# Fitting a helical minibinder to an acidic site on a PITH domain

A surface crowded with carboxylates poses an awkward chemical problem. Its charged groups are well served by water, so a binder that covers them must supply salt bridges or hydrogen bonds in exchange. The site considered here, on PITH domain-containing protein GA19395 from Drosophila pseudoobscura pseudoobscura, combined acidic loops with a partly hydrophobic stretch near the C-terminus.

Target sequence: MPHGHSHDHGGCGHEATDVDHALEMGIEYSLYTKIDAENLECLNEETEGSGKTVFKPYESRQDMSKFVQSDADEELLFNIPFTGNIKLKGIIICGANDDSHPNKVKIFKNRPKMTFDDAKVKVDQEFELTRDPRGEIEYSPKVVNFSSVHHLTLYFPSNFGDDKTRIYYIGLRGEFSEAHYHGVTICNYEARANAADHKDKVFDGVGRAIQ

Starting binder, 67 residues in three helices: GLEAFARKYANYSLDAAERRLEKLIRKFRAKRERRGSLTPDEQRHLDLSIRMLPRVRALKEARRRSQ

Co-folded model of the target and the binder:
Amino acid sequence: MPHGHSHDHGGCGHEATDVDHALEMGIEYSLYTKIDAENLECLNEETEGSGKTVFKPYESRQDMSKFVQSDADEELLFNIPFTGNIKLKGIIICGANDDSHPNKVKIFKNRPKMTFDDAKVKVDQEFELTRDPRGEIEYSPKVVNFSSVHHLTLYFPSNFGDDKTRIYYIGLRGEFSEAHYHGVTICNYEARANAADHKDKVFDGVGRAIQ
Amino acid sequence: GLEAFARKYANYSLDAAERRLEKLIRKFRAKRERRGSLTPDEQRHLDLSIRMLPRVRALKEARRRSQ
């Protein structure tokens, strides 16, 4: 536990600590800083690494230099591991101000390494999305179903009519805990790496074979 | 080229990549039939998918024989 009495802690009756509390509350509710970004995957992203750039501060949601566009078709799928346990309370989706804005999201919890086929049959929550390029709409998943999440999958199957889907911002809001830092959550996460997905990976085999 | 295209499948199992490529080929062929043509970018994706699919299948077969 950080010794937060001077800046990150709660409870000291100083004006500096009140400012620190406000900052900590903002960080606590905004979950993008709790994503294990090195292991975040975005399937069908046109530019490698672009999918993770849309997880940014709400204040930067209209930063048009950070976006993801789908590549071969309209579908995008994000596998989002967290560094601890979260309770997901809200989702904000800012798409482009045109028909490439996603119109649906399907949400899966605690299923790492999903591919598009996996996303067709079992969904924990879904929303029909409204055009919201300015990030004014927050979708609230059923809290009882999302109170213990260490991995989140967001599948965007369709958009408002473009061949490609373009997203500028994904806001994940909720509570974070490190309750399993010494325990099973971190170890489970690594142990749950899909053994079948580790074996015969396309890139390792297909890349060399294609050359 | 094809190598860069293959890197987009780095996190897929061979089975998942096969199914995704099959789906994309079907989607682009249906789109071409409906519209009469594909854009250059769409044609490029179709061509790469068609070239990559048999290589994925060959890798699956090779891995199966070596196990």

All structures and binding outcomes below were predicted by computation, and none was measured.

In the starting model, binder helix 2 faced target residues 72 to 75 and 115 to 117. Helix 1 and the loop after it reached both the region around target E41 and the C-terminal stretch, while helix 3 met target D71, K164 and V206. Each variant was built on the best design so far, called the incumbent, and compared with it.

## Helix 3 and the loop after helix 1

The mutation R55F replaced a helix 3 arginine that only grazed target A209 and I210. The resulting complex was predicted to hold together about as tightly as that of the incumbent, which stayed in place. The phenylalanine rested against target A209, while binder K8 lost some of its contacts elsewhere. Any benefit from the new packing may have been too small to matter, or offset by those losses.

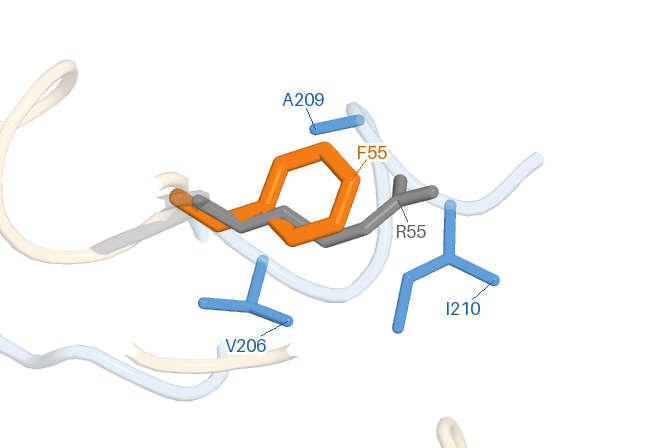
R55F is shown near target V206, A209 and I210, with the old side chain in gray, the new one in orange and target residues in blue. Each close-up shows one of several predicted models, with close polar atoms joined by dashes; only those that persist from model to model count as bonds in the text.

N11W altered a loop asparagine that lay against target E41 and hydrogen-bonded to it, with its backbone also bonded to target K201. Bearing this mutation, the binder was predicted to bind far less strongly, and the variant was dropped. No reliable binding geometry emerged. The bulky indole probably could not fit where the small amide had made its polar contact.

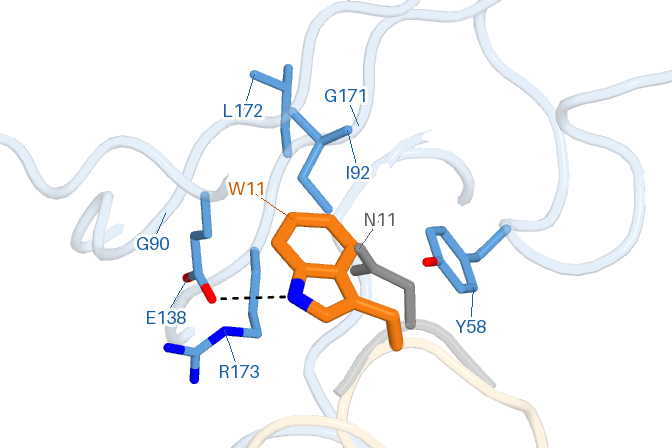
N11W is shown with the old binder laid onto the new pose, among target residues including Y58, I92, E138 and R173.

## The faces of helices 2 and 3 along the acidic loop

L24K and R55V came together, changing a helix 2 leucine that lay against target A72 and D73 and the arginine that skimmed target A209 and I210. The pair yielded a binder expected to grip far less firmly than the incumbent, and it was set aside. The binder could not be placed with confidence. Burying a lysine in place of leucine may have been costly, but this variant did not separate the two mutations.

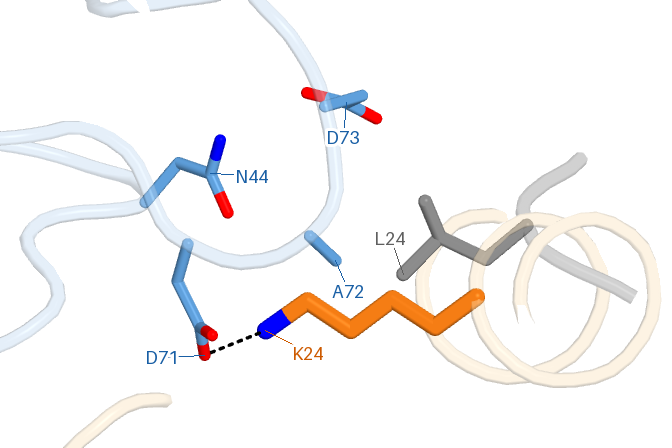
L24K is shown with target N44, D71, A72 and D73.

K23E reversed the charge of a helix 2 lysine that formed a salt bridge with target E75. By prediction, this variant probably bound more strongly, and it became the incumbent. The new glutamate sat near target E75, an apparently repulsive arrangement, so the contacts did not explain the gain. A salt bridge in a model was evidently no guarantee that a residue was helping.

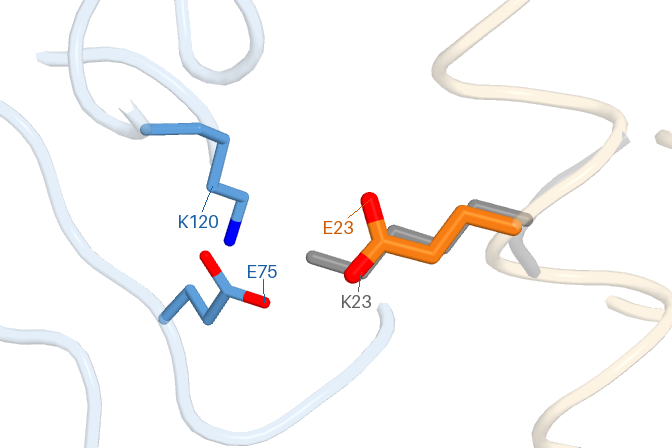
K23E is shown with target E75 and K120.

H45D, made with K23E in place, changed a helix 3 histidine that hydrogen-bonded to target D71 and nestled against both it and target A72. The result was a large loss of predicted affinity, and the histidine was kept. The aspartate placed a negative charge beside target D71. Although binder R35 gained a salt bridge to target D163, helix 3 lost its bridge to target K164 and its packing against target V206. Trading a hydrogen bond for repulsion probably unsettled that helix.

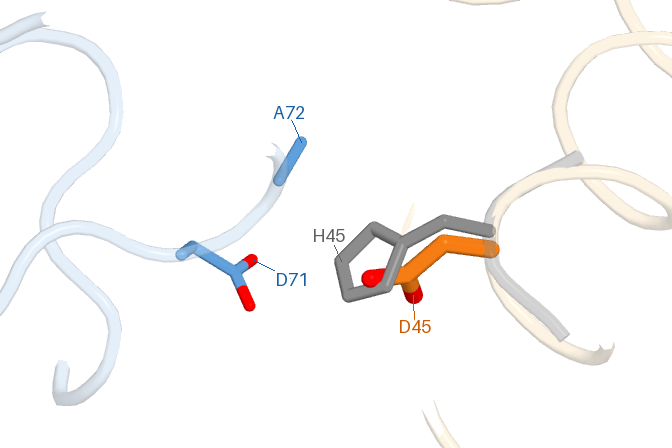
H45D is shown with target D71 and A72.

## Contacts with target T115 and the C-terminal stretch

E3A shortened a helix 1 glutamate that, in the incumbent, just brushed target I210. The modelled complex was about as tight as before, so the mutation was not adopted. The alanine found no lasting partner, and the binder shifted, gaining contacts through its A6, A10 and S13 while losing others through L2, L14 and M52. This exchange suggested that the target's C-terminal stretch allowed alternative arrangements of similar merit.

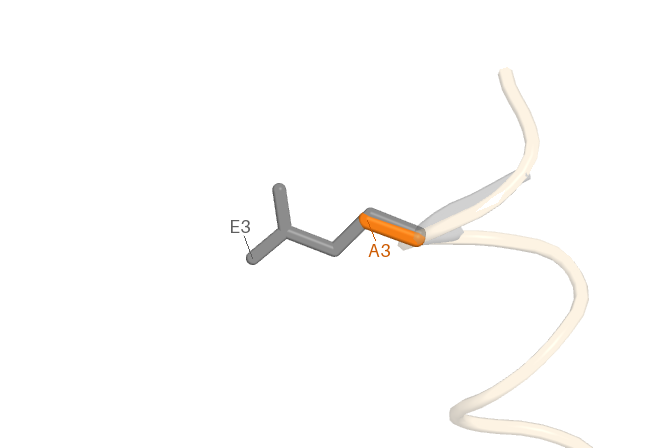
E3A is shown with the old binder laid onto the new pose and no target residue near enough to draw.

A16N enlarged a helix 2 alanine that sat against target T115. With asparagine there, the binder was computed to bind far less strongly, and the incumbent stood. The prediction settled on no dependable pose. A likely reading was that the helix approached the target too closely to accommodate a larger, polar group.

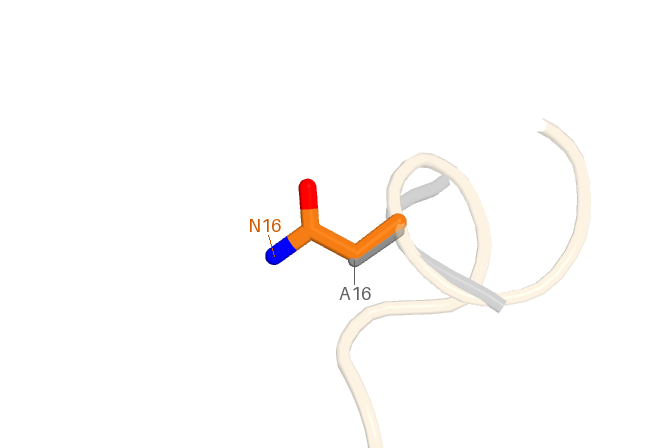
A16N is shown with the old binder overlaid on the new pose and no target residue within drawing range.

R63E reversed the charge of an arginine near the end of helix 3 that leaned on target D200. It yielded a binder predicted to grip less firmly, and this variant was rejected. The glutamate lay close to target D200, making repulsion a plausible cost in this pose. Contacts also moved elsewhere: binder R7 gained packing against target V206 and I210, while binder A16 lost its contact with target T115.

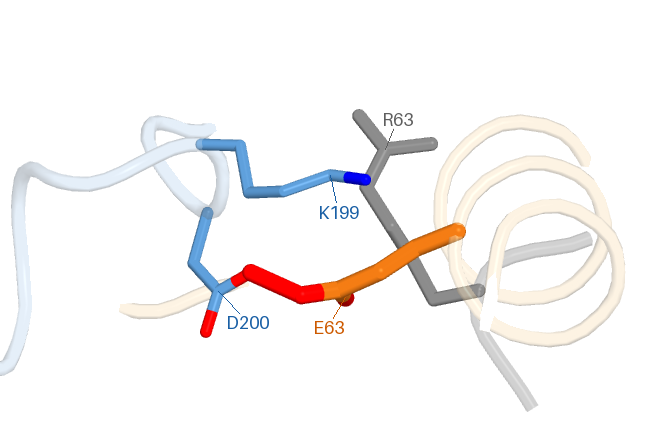
R63E is shown with target K199 and D200.

L24K and R63N together replaced the binder leucine beside target A72 and D73 and the arginine beside target D200. According to the prediction, this variant probably bound far less strongly, and it was discarded. It had no trustworthy placement on the target. Because both variants containing L24K fared this way, suspicion fell on the lysine, although it was never tested alone. Even beside acidic residues, a snug position may suit a hydrophobic side chain better than a positive one.

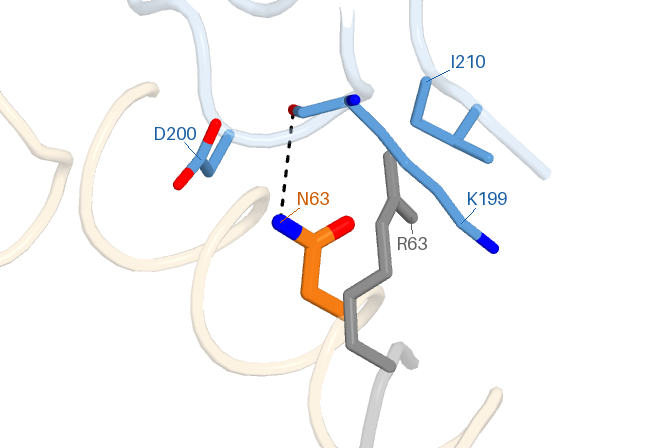
R63N is shown with target K199, D200 and I210.

## The turn into helix 2 and the length of helix 3

S13T added a methyl group to a binder loop serine in glancing contact with target K199 and V202. Predicted affinity fell, and the incumbent remained. The threonine lay against target D197 and H198 in a shifted pose, and binder L2, L14 and M52 lost hydrophobic contacts. Those same contacts had vanished without penalty in E3A, so their loss was an incomplete explanation. The branched side chain may have favored a less suitable loop shape.

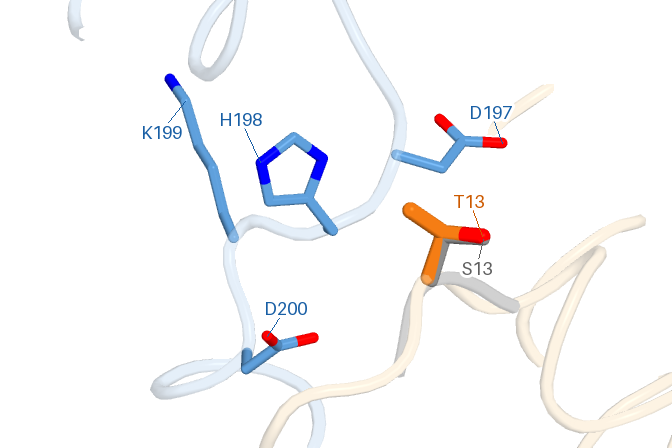
S13T is shown with target D197, H198, K199 and D200.

S13P and R63E jointly changed that serine, still lightly touching target K199 and V202, and the arginine resting on target D200. This complex was predicted to be tighter than the incumbent's, and both mutations were carried forward alongside K23E. The proline only brushed target T115, the glutamate had no persistent target contact, and binder M52 lost its packing against target V206.

Since R63E alone had been unfavorable on the same incumbent, the comparison pointed to proline as the helpful change, at least in this pairing. Unlike threonine, proline locks part of the backbone in a ring. It may have steadied the entry to helix 2 in a pose that also spared binder E63 its repulsion.

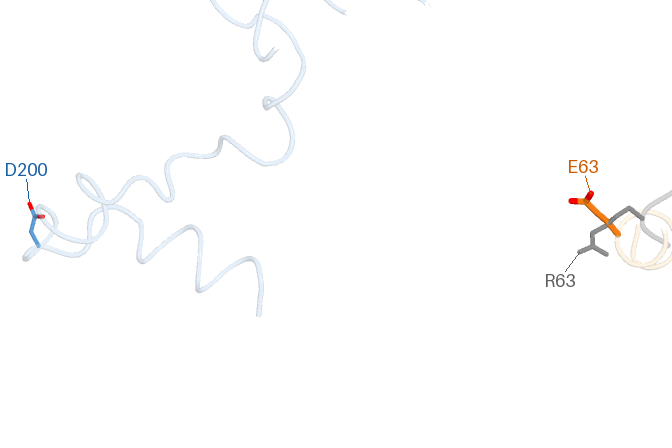
R63E, from the variant also carrying S13P, is shown with target D200.

R44H exchanged a helix 3 arginine that made only marginal contact with target D71. Bearing histidine, the binder had essentially unchanged predicted strength, and the incumbent was retained. The histidine made no consistent target contact. Elsewhere, helix 1 gained hydrophobic packing while binder N11 and K31 lost polar interactions. Binder position 44 appeared to contribute little directly.

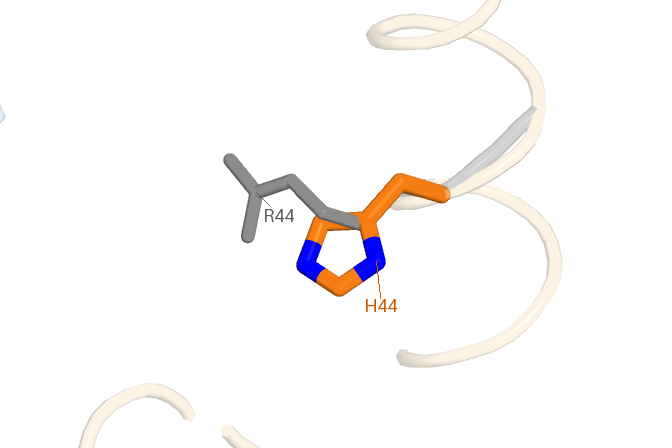
R44H is shown with the old binder laid onto the new pose and no target residue close enough to include.

## Polar contacts across the acidic surface

K8N and N11R were introduced together. Binder K8 had formed a salt bridge with target D71 and hydrogen bonds to the backbone of target E45 and E46, while binder N11 had hydrogen-bonded to target E41. The pair yielded a binder expected to grip less firmly, and neither mutation was kept.

Binder N8 now bonded to the backbone of target N44. Binder R11 lay along target E41 and L43, formed a salt bridge with target E45 and bonded to the backbone of target C42, while its own backbone bonded to target H198. These interactions may not have repaid the loss of the lysine's network, though the cost could not be assigned to either mutation.

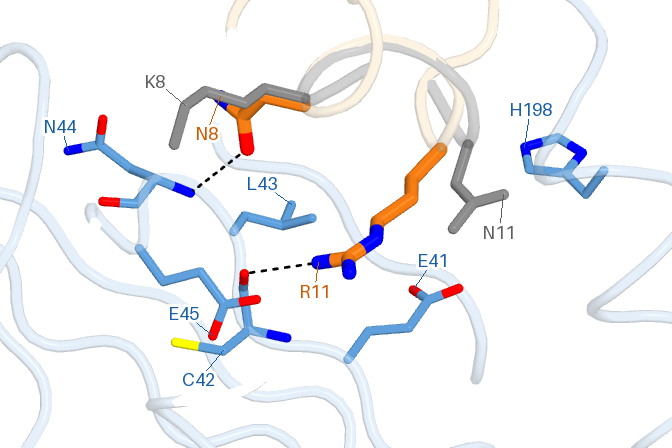
K8N and N11R are shown with the old binder laid onto the new pose, beside target E41 through E45 and H198.

R19H and K27R changed two basic residues of helix 2. Binder R19 had lain against target D117 in a salt bridge, and binder K27 had paired with target D73, E74 and E75. In the prediction, the variant probably bound far less strongly, and it was not retained. No convincing pose was found. Histidine, shorter and mostly neutral, was unlikely to preserve the first bridge, and arginine may have fitted the acidic cluster poorly. Either or both could have been responsible.

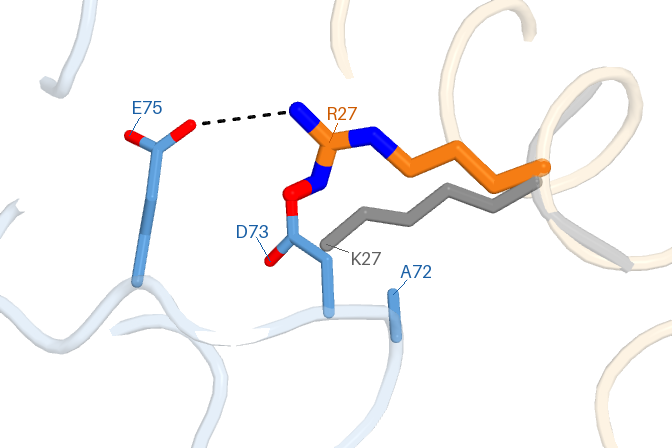
K27R is shown with the old binder laid onto the new pose, beside target A72, D73 and E75.

E42N removed the charge from a helix 3 position whose glutamate had sat near target D163. Predicted affinity rose, and the variant became the incumbent. The asparagine touched target D163 only lightly, and binder E23 no longer sat close to target E75. With no new bond evident, relief of repulsion was the likeliest reason.

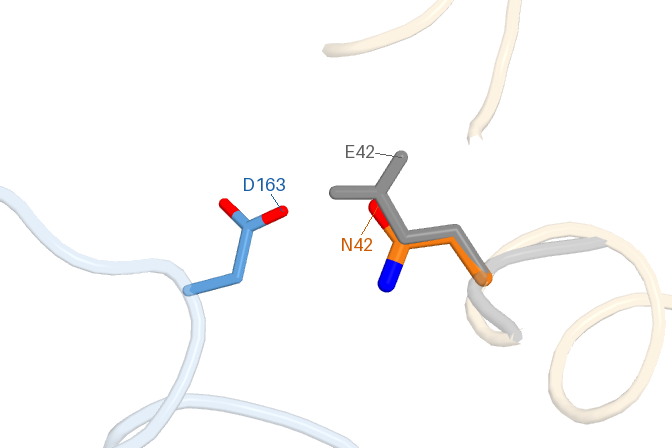
E42N is shown with the old binder laid onto the new pose, beside target D163.

R20K swapped one positive residue for another in helix 2, where the arginine had formed a salt bridge with target D73 and lain against target F116. The complex was predicted to be far less tight than the incumbent's, so the arginine stayed. The variant could not be positioned reliably. Charge alone seemed insufficient, probably because lysine lacks the reach and flat guanidinium group that let arginine engage a carboxylate and an aromatic ring together.

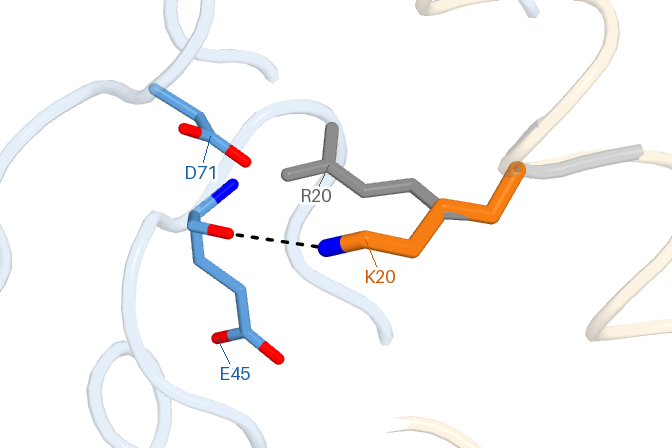
R20K is shown with the old binder laid onto the new pose, beside target E45 and D71.

## The interface as a whole

The best design overall carried S13P, K23E, E42N and R63E, and it was predicted to bind far more strongly than the starting binder.

Final sequence: GLEAFARKYANYPLDAAERRLEELIRKFRAKRERRGSLTPDNQRHLDLSIRMLPRVRALKEAERRSQ

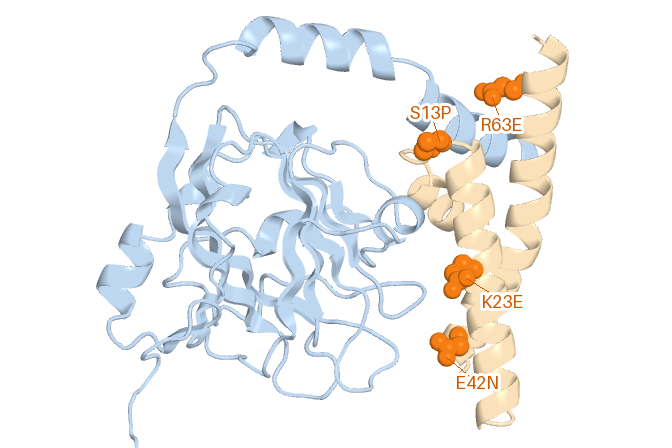
The whole final complex is shown with the target in pale blue, the binder in pale orange and the side chains that differ from the start as orange spheres.

The predictions favored an interface centered on binder helix 2, with a small alanine at position 16 against target T115 and an arginine at 20 between target D73 and F116. They also favored binder H45 as a hydrogen-bonding partner for target D71, and a compact amide at binder position 11 beside target E41. Evidence from paired mutations, and therefore less certain, supported keeping the binder's hydrophobic L24 and its positive K8, R19 and K27. Binder positions 3, 44 and 55 each tolerated the single mutation tried there.

Around that center, the predictions preferred a neutral residue at binder position 42, proline at 13 in the company of E63, and glutamate at 23 for reasons the contacts left unclear. They disfavored added bulk at binder positions 11 and 16, threonine at 13, lysine at 20, and carboxylates held close to target D71, D163 or D200. On this acidic site, the favored binder placed positive side chains of suitable shape at specific partners and kept its closely packed alanine and leucine.